# Interface mutations in a minibinder against a helix-turn-helix protein

The target is a helix-turn-helix domain-containing protein from Mycobacteriaceae.

Target sequence: MTDTIAVTATDPDTEAVDEVLGREEAANYLKISLPTFMDLIKRGELRAAKVGRQWRIKRSWIEEYLENAAAASA

Starting minibinder sequence: SARMARLLAQAPEGVDSKELLAEVRDIRREAVALLANPSLSKRVKDKRILDIMYNFNQALKLLAMVDKSDPQYKKIEKAAQKYEDLVDRYNQ

Backbone model:
Amino acid sequence: MTDTIAVTATDPDTEAVDEVLGREEAANYLKISLPTFMDLIKRGELRAAKVGRQWRIKRSWIEEYLENAAAASA
Amino acid sequence: SARMARLLAQAPEGVDSKELLAEVRDIRREAVALLANPSLSKRVKDKRILDIMYNFNQALKLLAMVDKSDPQYKKIEKAAQKYEDLVDRYNQ
């Protein structure tokens, strides 16, 4: 499954409450250190947007990273 | 966008600086249209701007690959700065 998704733009959980995390929260969600998390962003492996001085990461972007990582190990 | 996808796919061989300039200008124009849209709430704008910001972050990574002597380099840098100023004002 690829891209866009599907998901569920019609799914209230995905669209209406697609969580927006700061970088510490996102790193905690992935259970990795903040420096490792920032390195994933720097390498382009995980989508993140810098808004003003804050990093914002949509939960769906973290799920995309996990799906891509699983596909790469296959 | 299709242009961004092409730029990213071709980047190992080089970045087309005129296409990158056009992309950065389009990114800013999309953000202006989004933020000025009176039919959208701040909550919707705050979420949708994240997708535009992501594309902008990708454009900055490509700009880092452009030779600073490229005639378009300063134009791209200026366009990127205008985008950053727009977002900074929105967040203030």

All structures and all changes in binding described here are computational predictions, and none has been checked by experiment.

## Binder helix 3 and the periphery on helix 4

The first candidate, L50F+D51I, is predicted to bind more weakly than the starting sequence, which remains the working design. On binder helix 3, Leu50 rests against target Val20, Arg56, Lys58 and Trp61, while binder Asp51 forms a salt bridge with the same lysine. The mutations enlarge the first side chain and remove the charge of the second. No reliable bound arrangement emerges, and either change could be responsible.

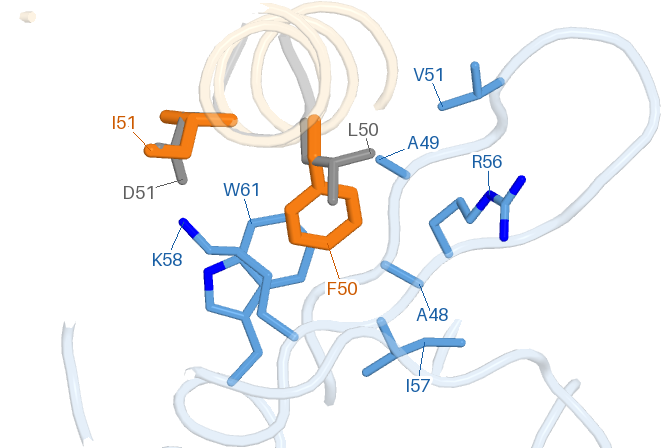
L50F+D51I laid onto the earlier design's pose, with old side chains in gray, new ones in orange and target residues, including Arg56, Lys58 and Trp61, in blue. These views use one predicted model apiece and draw its polar contacts as dashes; the description keeps to bonds found in a majority of the models.

With L50F alone, predicted affinity is also lower. The binder cannot be placed with confidence even though it retains Asp51. Phenylalanine is hydrophobic like leucine, which suggests that the site formed by target Val20, Arg56, Lys58 and Trp61 is sensitive to size or shape.

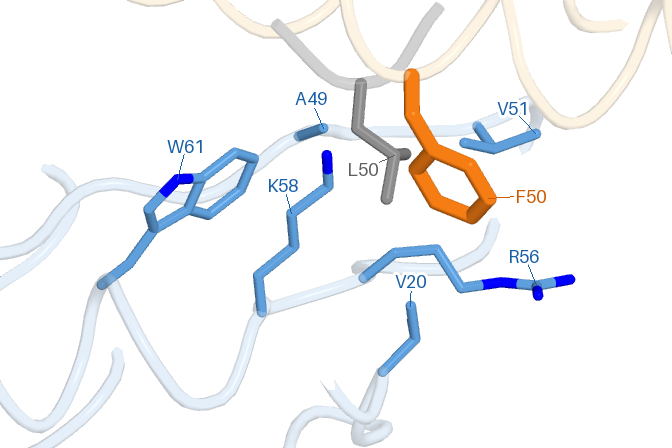
L50F among target Val20, Arg56, Lys58 and Trp61.

The predicted effect of N91I, on binder helix 4, is negative. The original asparagine only grazes target Val51, and the isoleucine variant has no dependable pose. So marginal a contact does not explain the loss.

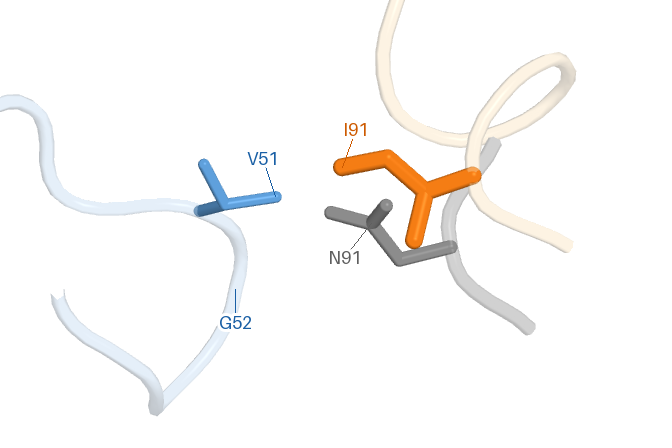
N91I beside target Val51 and Gly52.

L50D+K61Q is predicted to bind more weakly than the working design, and its placement is uncertain. Binder Lys61 makes only glancing contact with target Ile41, whereas binder Leu50 is well packed. Burying a carboxylate in place of that leucine is probably costly, even near target Arg56 and Lys58, although the two mutations are not separated here.

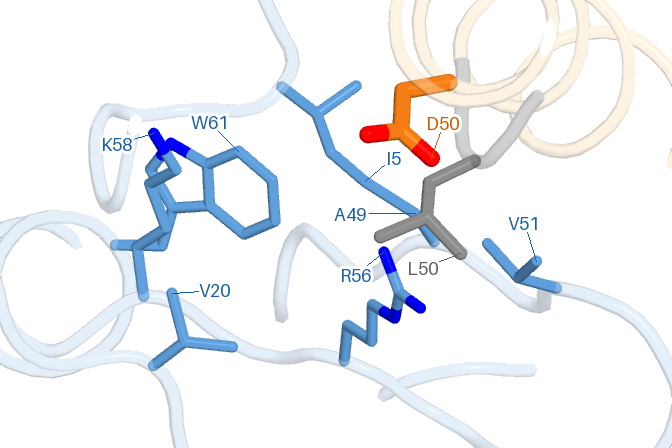
L50D with target Val20, Arg56, Lys58 and Trp61.

Predicted affinity is lower for L50W+D51V. A bulky indole replaces the binder's packed leucine, and valine cannot reproduce the aspartate's salt bridge to target Lys58. Crowding and the loss of charge pairing are both plausible causes, but there is no trustworthy model of the complex to distinguish them.

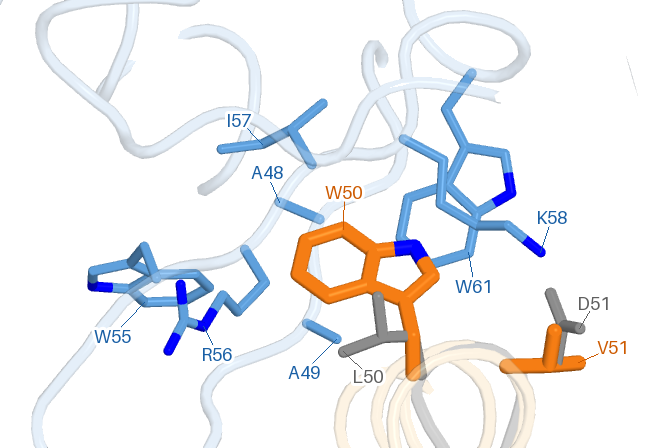
L50W+D51V superimposed on the earlier design's pose, near target Arg56, Lys58 and Trp61.

D88A leaves predicted affinity essentially unchanged and is not carried forward. Neither aspartate nor alanine at this position of binder helix 4 keeps a steady contact with the target, consistent with a carboxylate that contributes little to the interface.

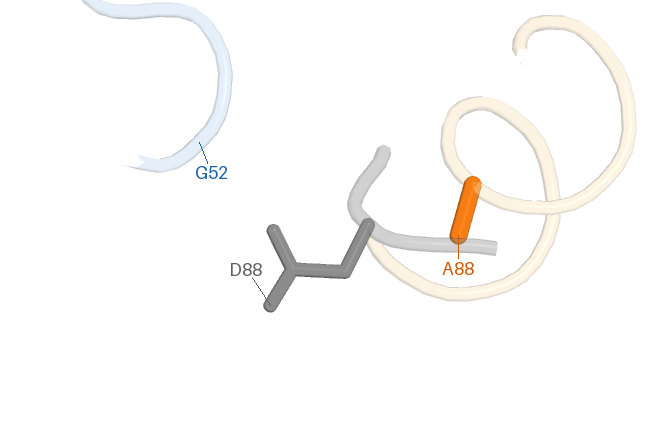
D88A shown with target Gly52.

For L50K+V87E, the predicted effect is negative. Both mutations exchange a hydrophobic side chain for a charged one, and the binding mode becomes unclear. Binder Val87 has no persistent target contact in the working design. A lysine at binder position 50 would bring positive charge close to target Arg56 and Lys58, a likely penalty, though V87E may also contribute.

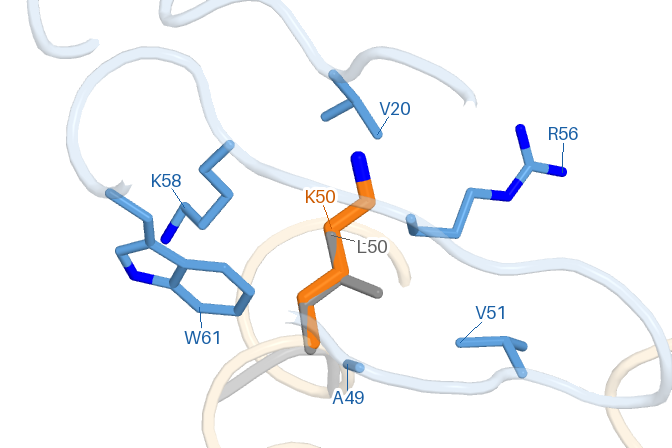
L50K laid onto the earlier design's pose, among target Val20, Arg56, Lys58 and Trp61.

## Contacts around target Asp18 and the Ala49 to Val51 strand

K47N+M53S is predicted to bind much more tightly and becomes the working design. Binder Lys47 only brushes target Glu15, Ala16, Asp18 and Lys58. The shorter Asn47 packs against target Val17 and Asp18 and forms hydrogen bonds to the Asp18 backbone and to Lys58. Binder Arg43 also gains contact with target Val17.

At binder position 53, serine gives up most of methionine's packing against target Ala49 and Val51. The new hydrogen bonds offer a reasonable explanation for the gain, since an amide can both donate and accept them without bringing positive charge near target Lys58. A smaller residue at position 53 may help as well, so neither mutation can take sole credit.

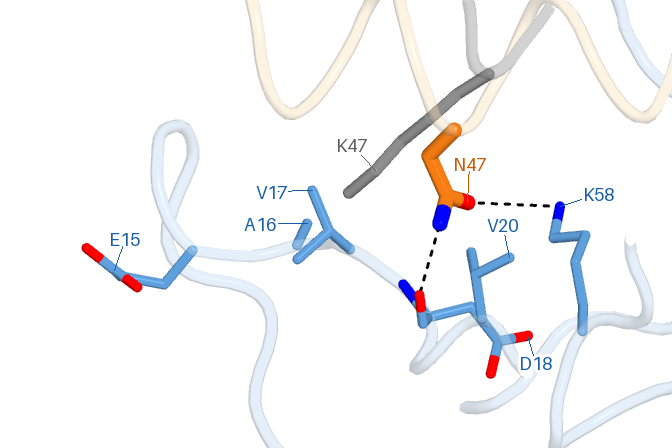
K47N with target Glu15, Val17, Asp18 and Lys58.

Relative to this new working design, N57S has lower predicted affinity. Binder Asn57 lies against target Lys50 and hydrogen-bonds to its backbone, whereas serine makes only faint contact with target Ala48. Serine appears too short to reach the strand backbone. Added packing of binder Leu50 and Tyr54 against target Trp61 does not make up the difference.

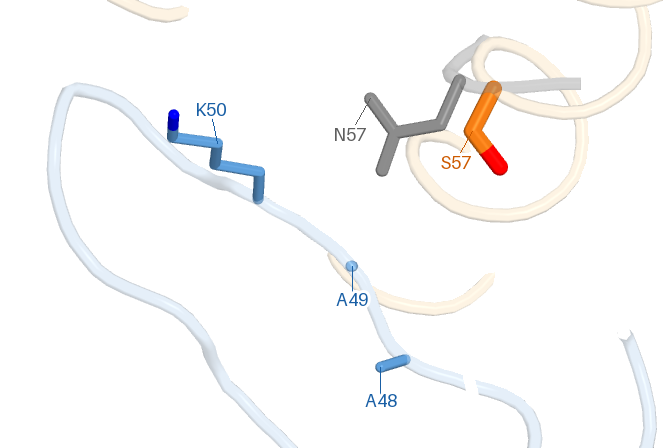
N57S beside target Ala48, Ala49 and Lys50.

The S53R candidate is predicted to bind more weakly. Binder Ser53 only skims target Ala49 and Val51, while arginine packs against that valine, so the contacts alone do not account for the result. A long, charged side chain may be poorly accommodated on this small nonpolar surface.

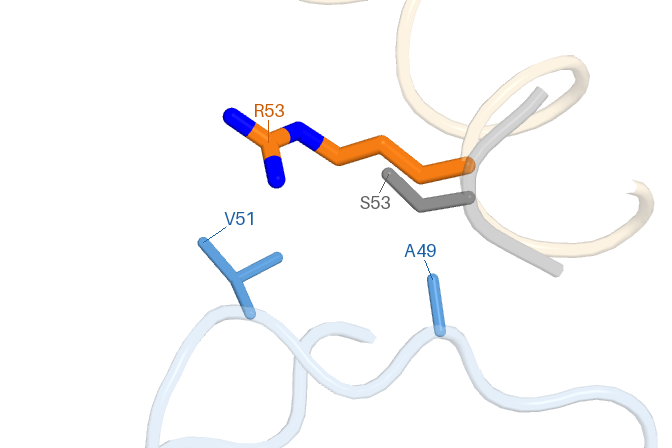
S53R next to target Ala49 and Val51.

## The face of helix 3 around target Lys58

L50F+S53K has a strongly negative predicted effect. In the working design, binder Leu50 sits against target Val20, Arg56 and Lys58, with binder Ser53 about one helical turn away. Enlarging both leaves no convincing bound pose. This agrees with the earlier results for L50F and S53R, although the share due to each mutation is unknown.

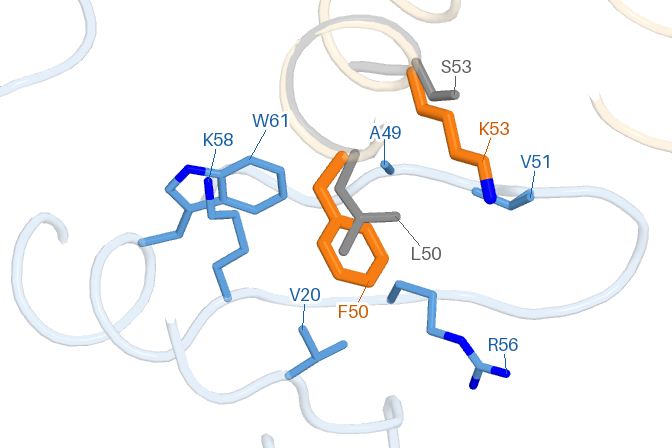
L50F+S53K overlaid on the earlier design's pose, with target Val20, Ala49, Val51, Arg56 and Lys58.

Predicted affinity is much lower for N47H+L50W, and the complex cannot be modelled reliably. Histidine may be unable to reproduce the hydrogen bonds from binder Asn47 to target Asp18 and Lys58, and tryptophan probably overfills the space that leucine occupies. Either or both could underlie the loss.

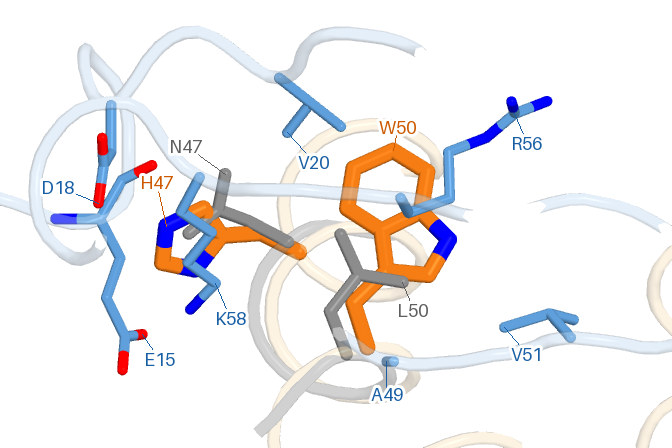
N47H+L50W among target Asp18, Val20, Arg56 and Lys58.

D46E+D51Q is predicted to bind far more weakly. Binder position 46 has no steady target contact with either side chain. At binder position 51, glutamine trades the salt bridge with target Lys58 for a hydrogen bond to target Arg47, and binder Asn47 also loses its hydrogen bond to that lysine. The contacts point to disrupted polar pairing around target Lys58, though an effect of D46E cannot be excluded.

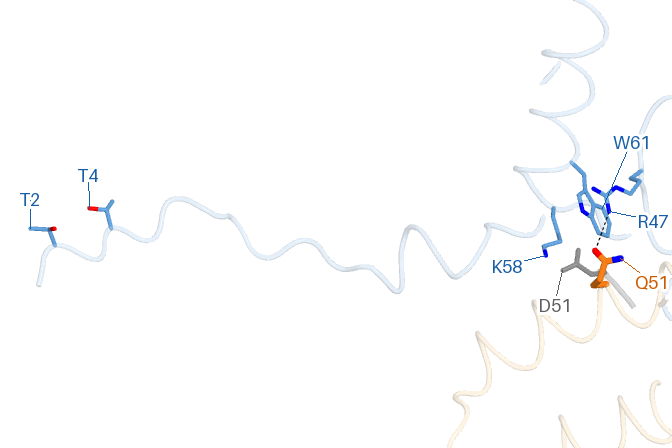
D51Q with target Arg47, Lys58 and Trp61.

For N47K+N57Q, predicted affinity is much lower. The restored binder Lys47 hydrogen-bonds to the backbone of target Glu15, in place of asparagine's contacts with target Val17, Asp18 and Lys58. Binder Gln57 bonds to the backbone of target Ala48 and Lys50 and rests on Ala49. The binder also shifts, and its Arg43 loses contact with target Val17. The result fits a preference for asparagine at position 47, but the longer Gln57 could also help displace the helix.

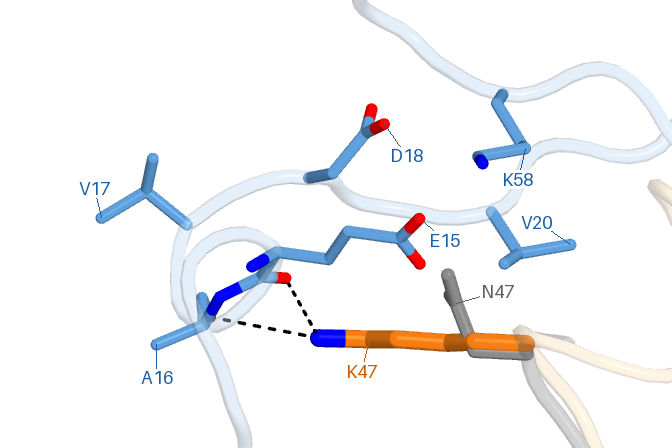
N47K near target Glu15, Val17, Asp18 and Lys58.

The predicted effect of L50Q is strongly negative. Glutamine touches target Val20, Arg56 and Lys58 just as leucine does, and binder Tyr54 gains packing against target Trp61, so lost contacts are not the explanation. More likely, a polar amide pays a penalty for shedding water against a valine and the aliphatic stems of arginine and lysine.

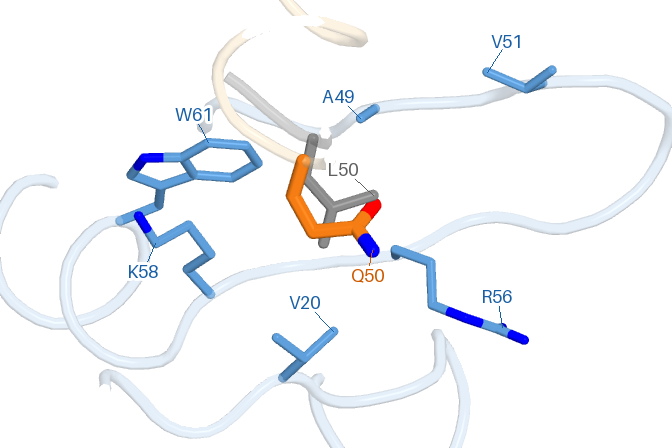
L50Q among target Val20, Arg56, Lys58 and Trp61.

S53F is predicted to bind more weakly than the working design. Phenylalanine packs against target Val51, which serine scarcely reaches, and binder Leu50 gains contact with target Trp61. As with arginine, the extra contact brings no predicted benefit. Because a charged and an aromatic residue both fare worse than serine, bulk is the more likely common cause.

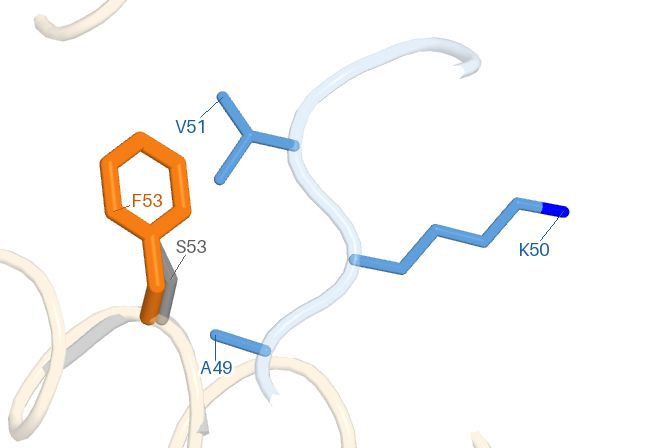
S53F beside target Ala49, Lys50 and Val51.

With D51Y, predicted affinity is much lower. Tyrosine cannot form the salt bridge that binder Asp51 makes with target Lys58, and the candidate has no well-defined position on the target. This single mutation shows that position 51 matters in its own right, although it combines loss of charge with added bulk.

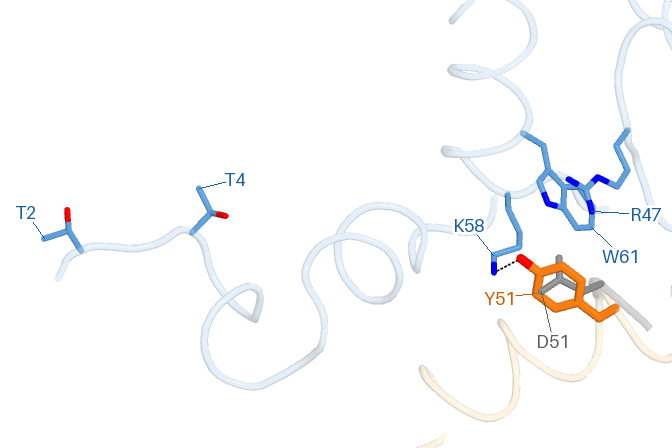
D51Y with target Arg47, Lys58 and Trp61.

L50V is predicted to bind more tightly and is carried into the working design. Valine keeps leucine's contacts with target Val20, Arg56 and Lys58 and also engages Trp61. Binder Ser53 and Val87 now both pack against target Val51, while binder Asn47 gives up its packing against target Val17 and Asp18 but retains its hydrogen bonds. A smaller side chain that is still hydrophobic may let the binder settle closer to the target strand.

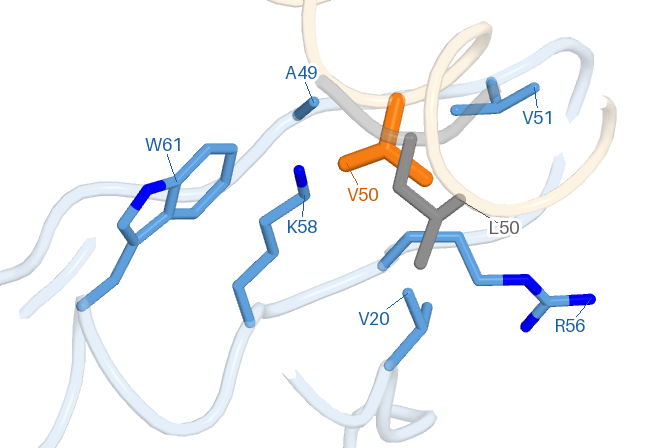
L50V among target Val20, Val51, Arg56, Lys58 and Trp61.

## The interface as a whole

The best design overall carries K47N+L50V+M53S. It is predicted to bind much more tightly than the starting sequence, and its interface is modelled with confidence.

Final minibinder sequence: SARMARLLAQAPEGVDSKELLAEVRDIRREAVALLANPSLSKRVKDNRIVDISYNFNQALKLLAMVDKSDPQYKKIEKAAQKYEDLVDRYNQ

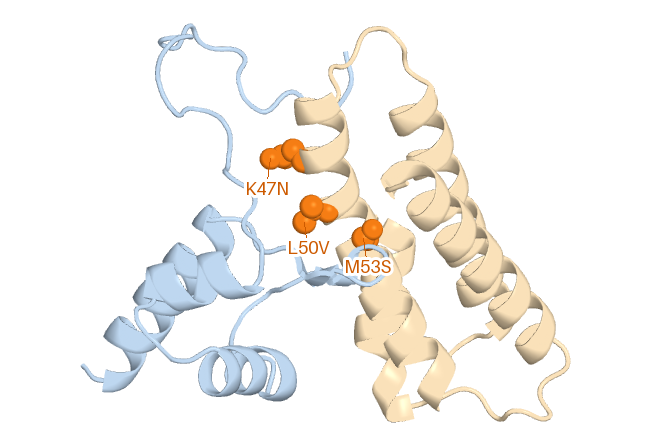
The whole final complex, with the target in pale blue, the binder in pale orange and the side chains that differ from the start as orange spheres.

The predictions favor an interface carried by binder helix 3, centered on a compact aliphatic residue at position 50 that meets target Val20, Arg56, Lys58 and Trp61. Valine is preferred to leucine. Phenylalanine and glutamine are each unfavorable alone, as is every combination tested that places tryptophan or a charged residue there.

Around this center, the models favor short polar side chains with specific partners. Binder Asp51 pairs with target Lys58, and binder Asn57 hydrogen-bonds to the backbone of target Lys50. Binder Asn47 links the target's Asp18 backbone and Lys58, although all the evidence for it comes from paired mutations. At binder position 53, facing target Val51, a small serine does better than arginine or phenylalanine. Binder Arg43, Tyr54 and Val87 add packing against target Val17, Arg47 and Val51, respectively, but their individual preferences are untested.

For higher predicted affinity, a binder should avoid bulk at positions 50 and 53, polarity at position 50, loss of the carboxylate at position 51, and replacements that break the asparagine hydrogen bonds at positions 47 and 57.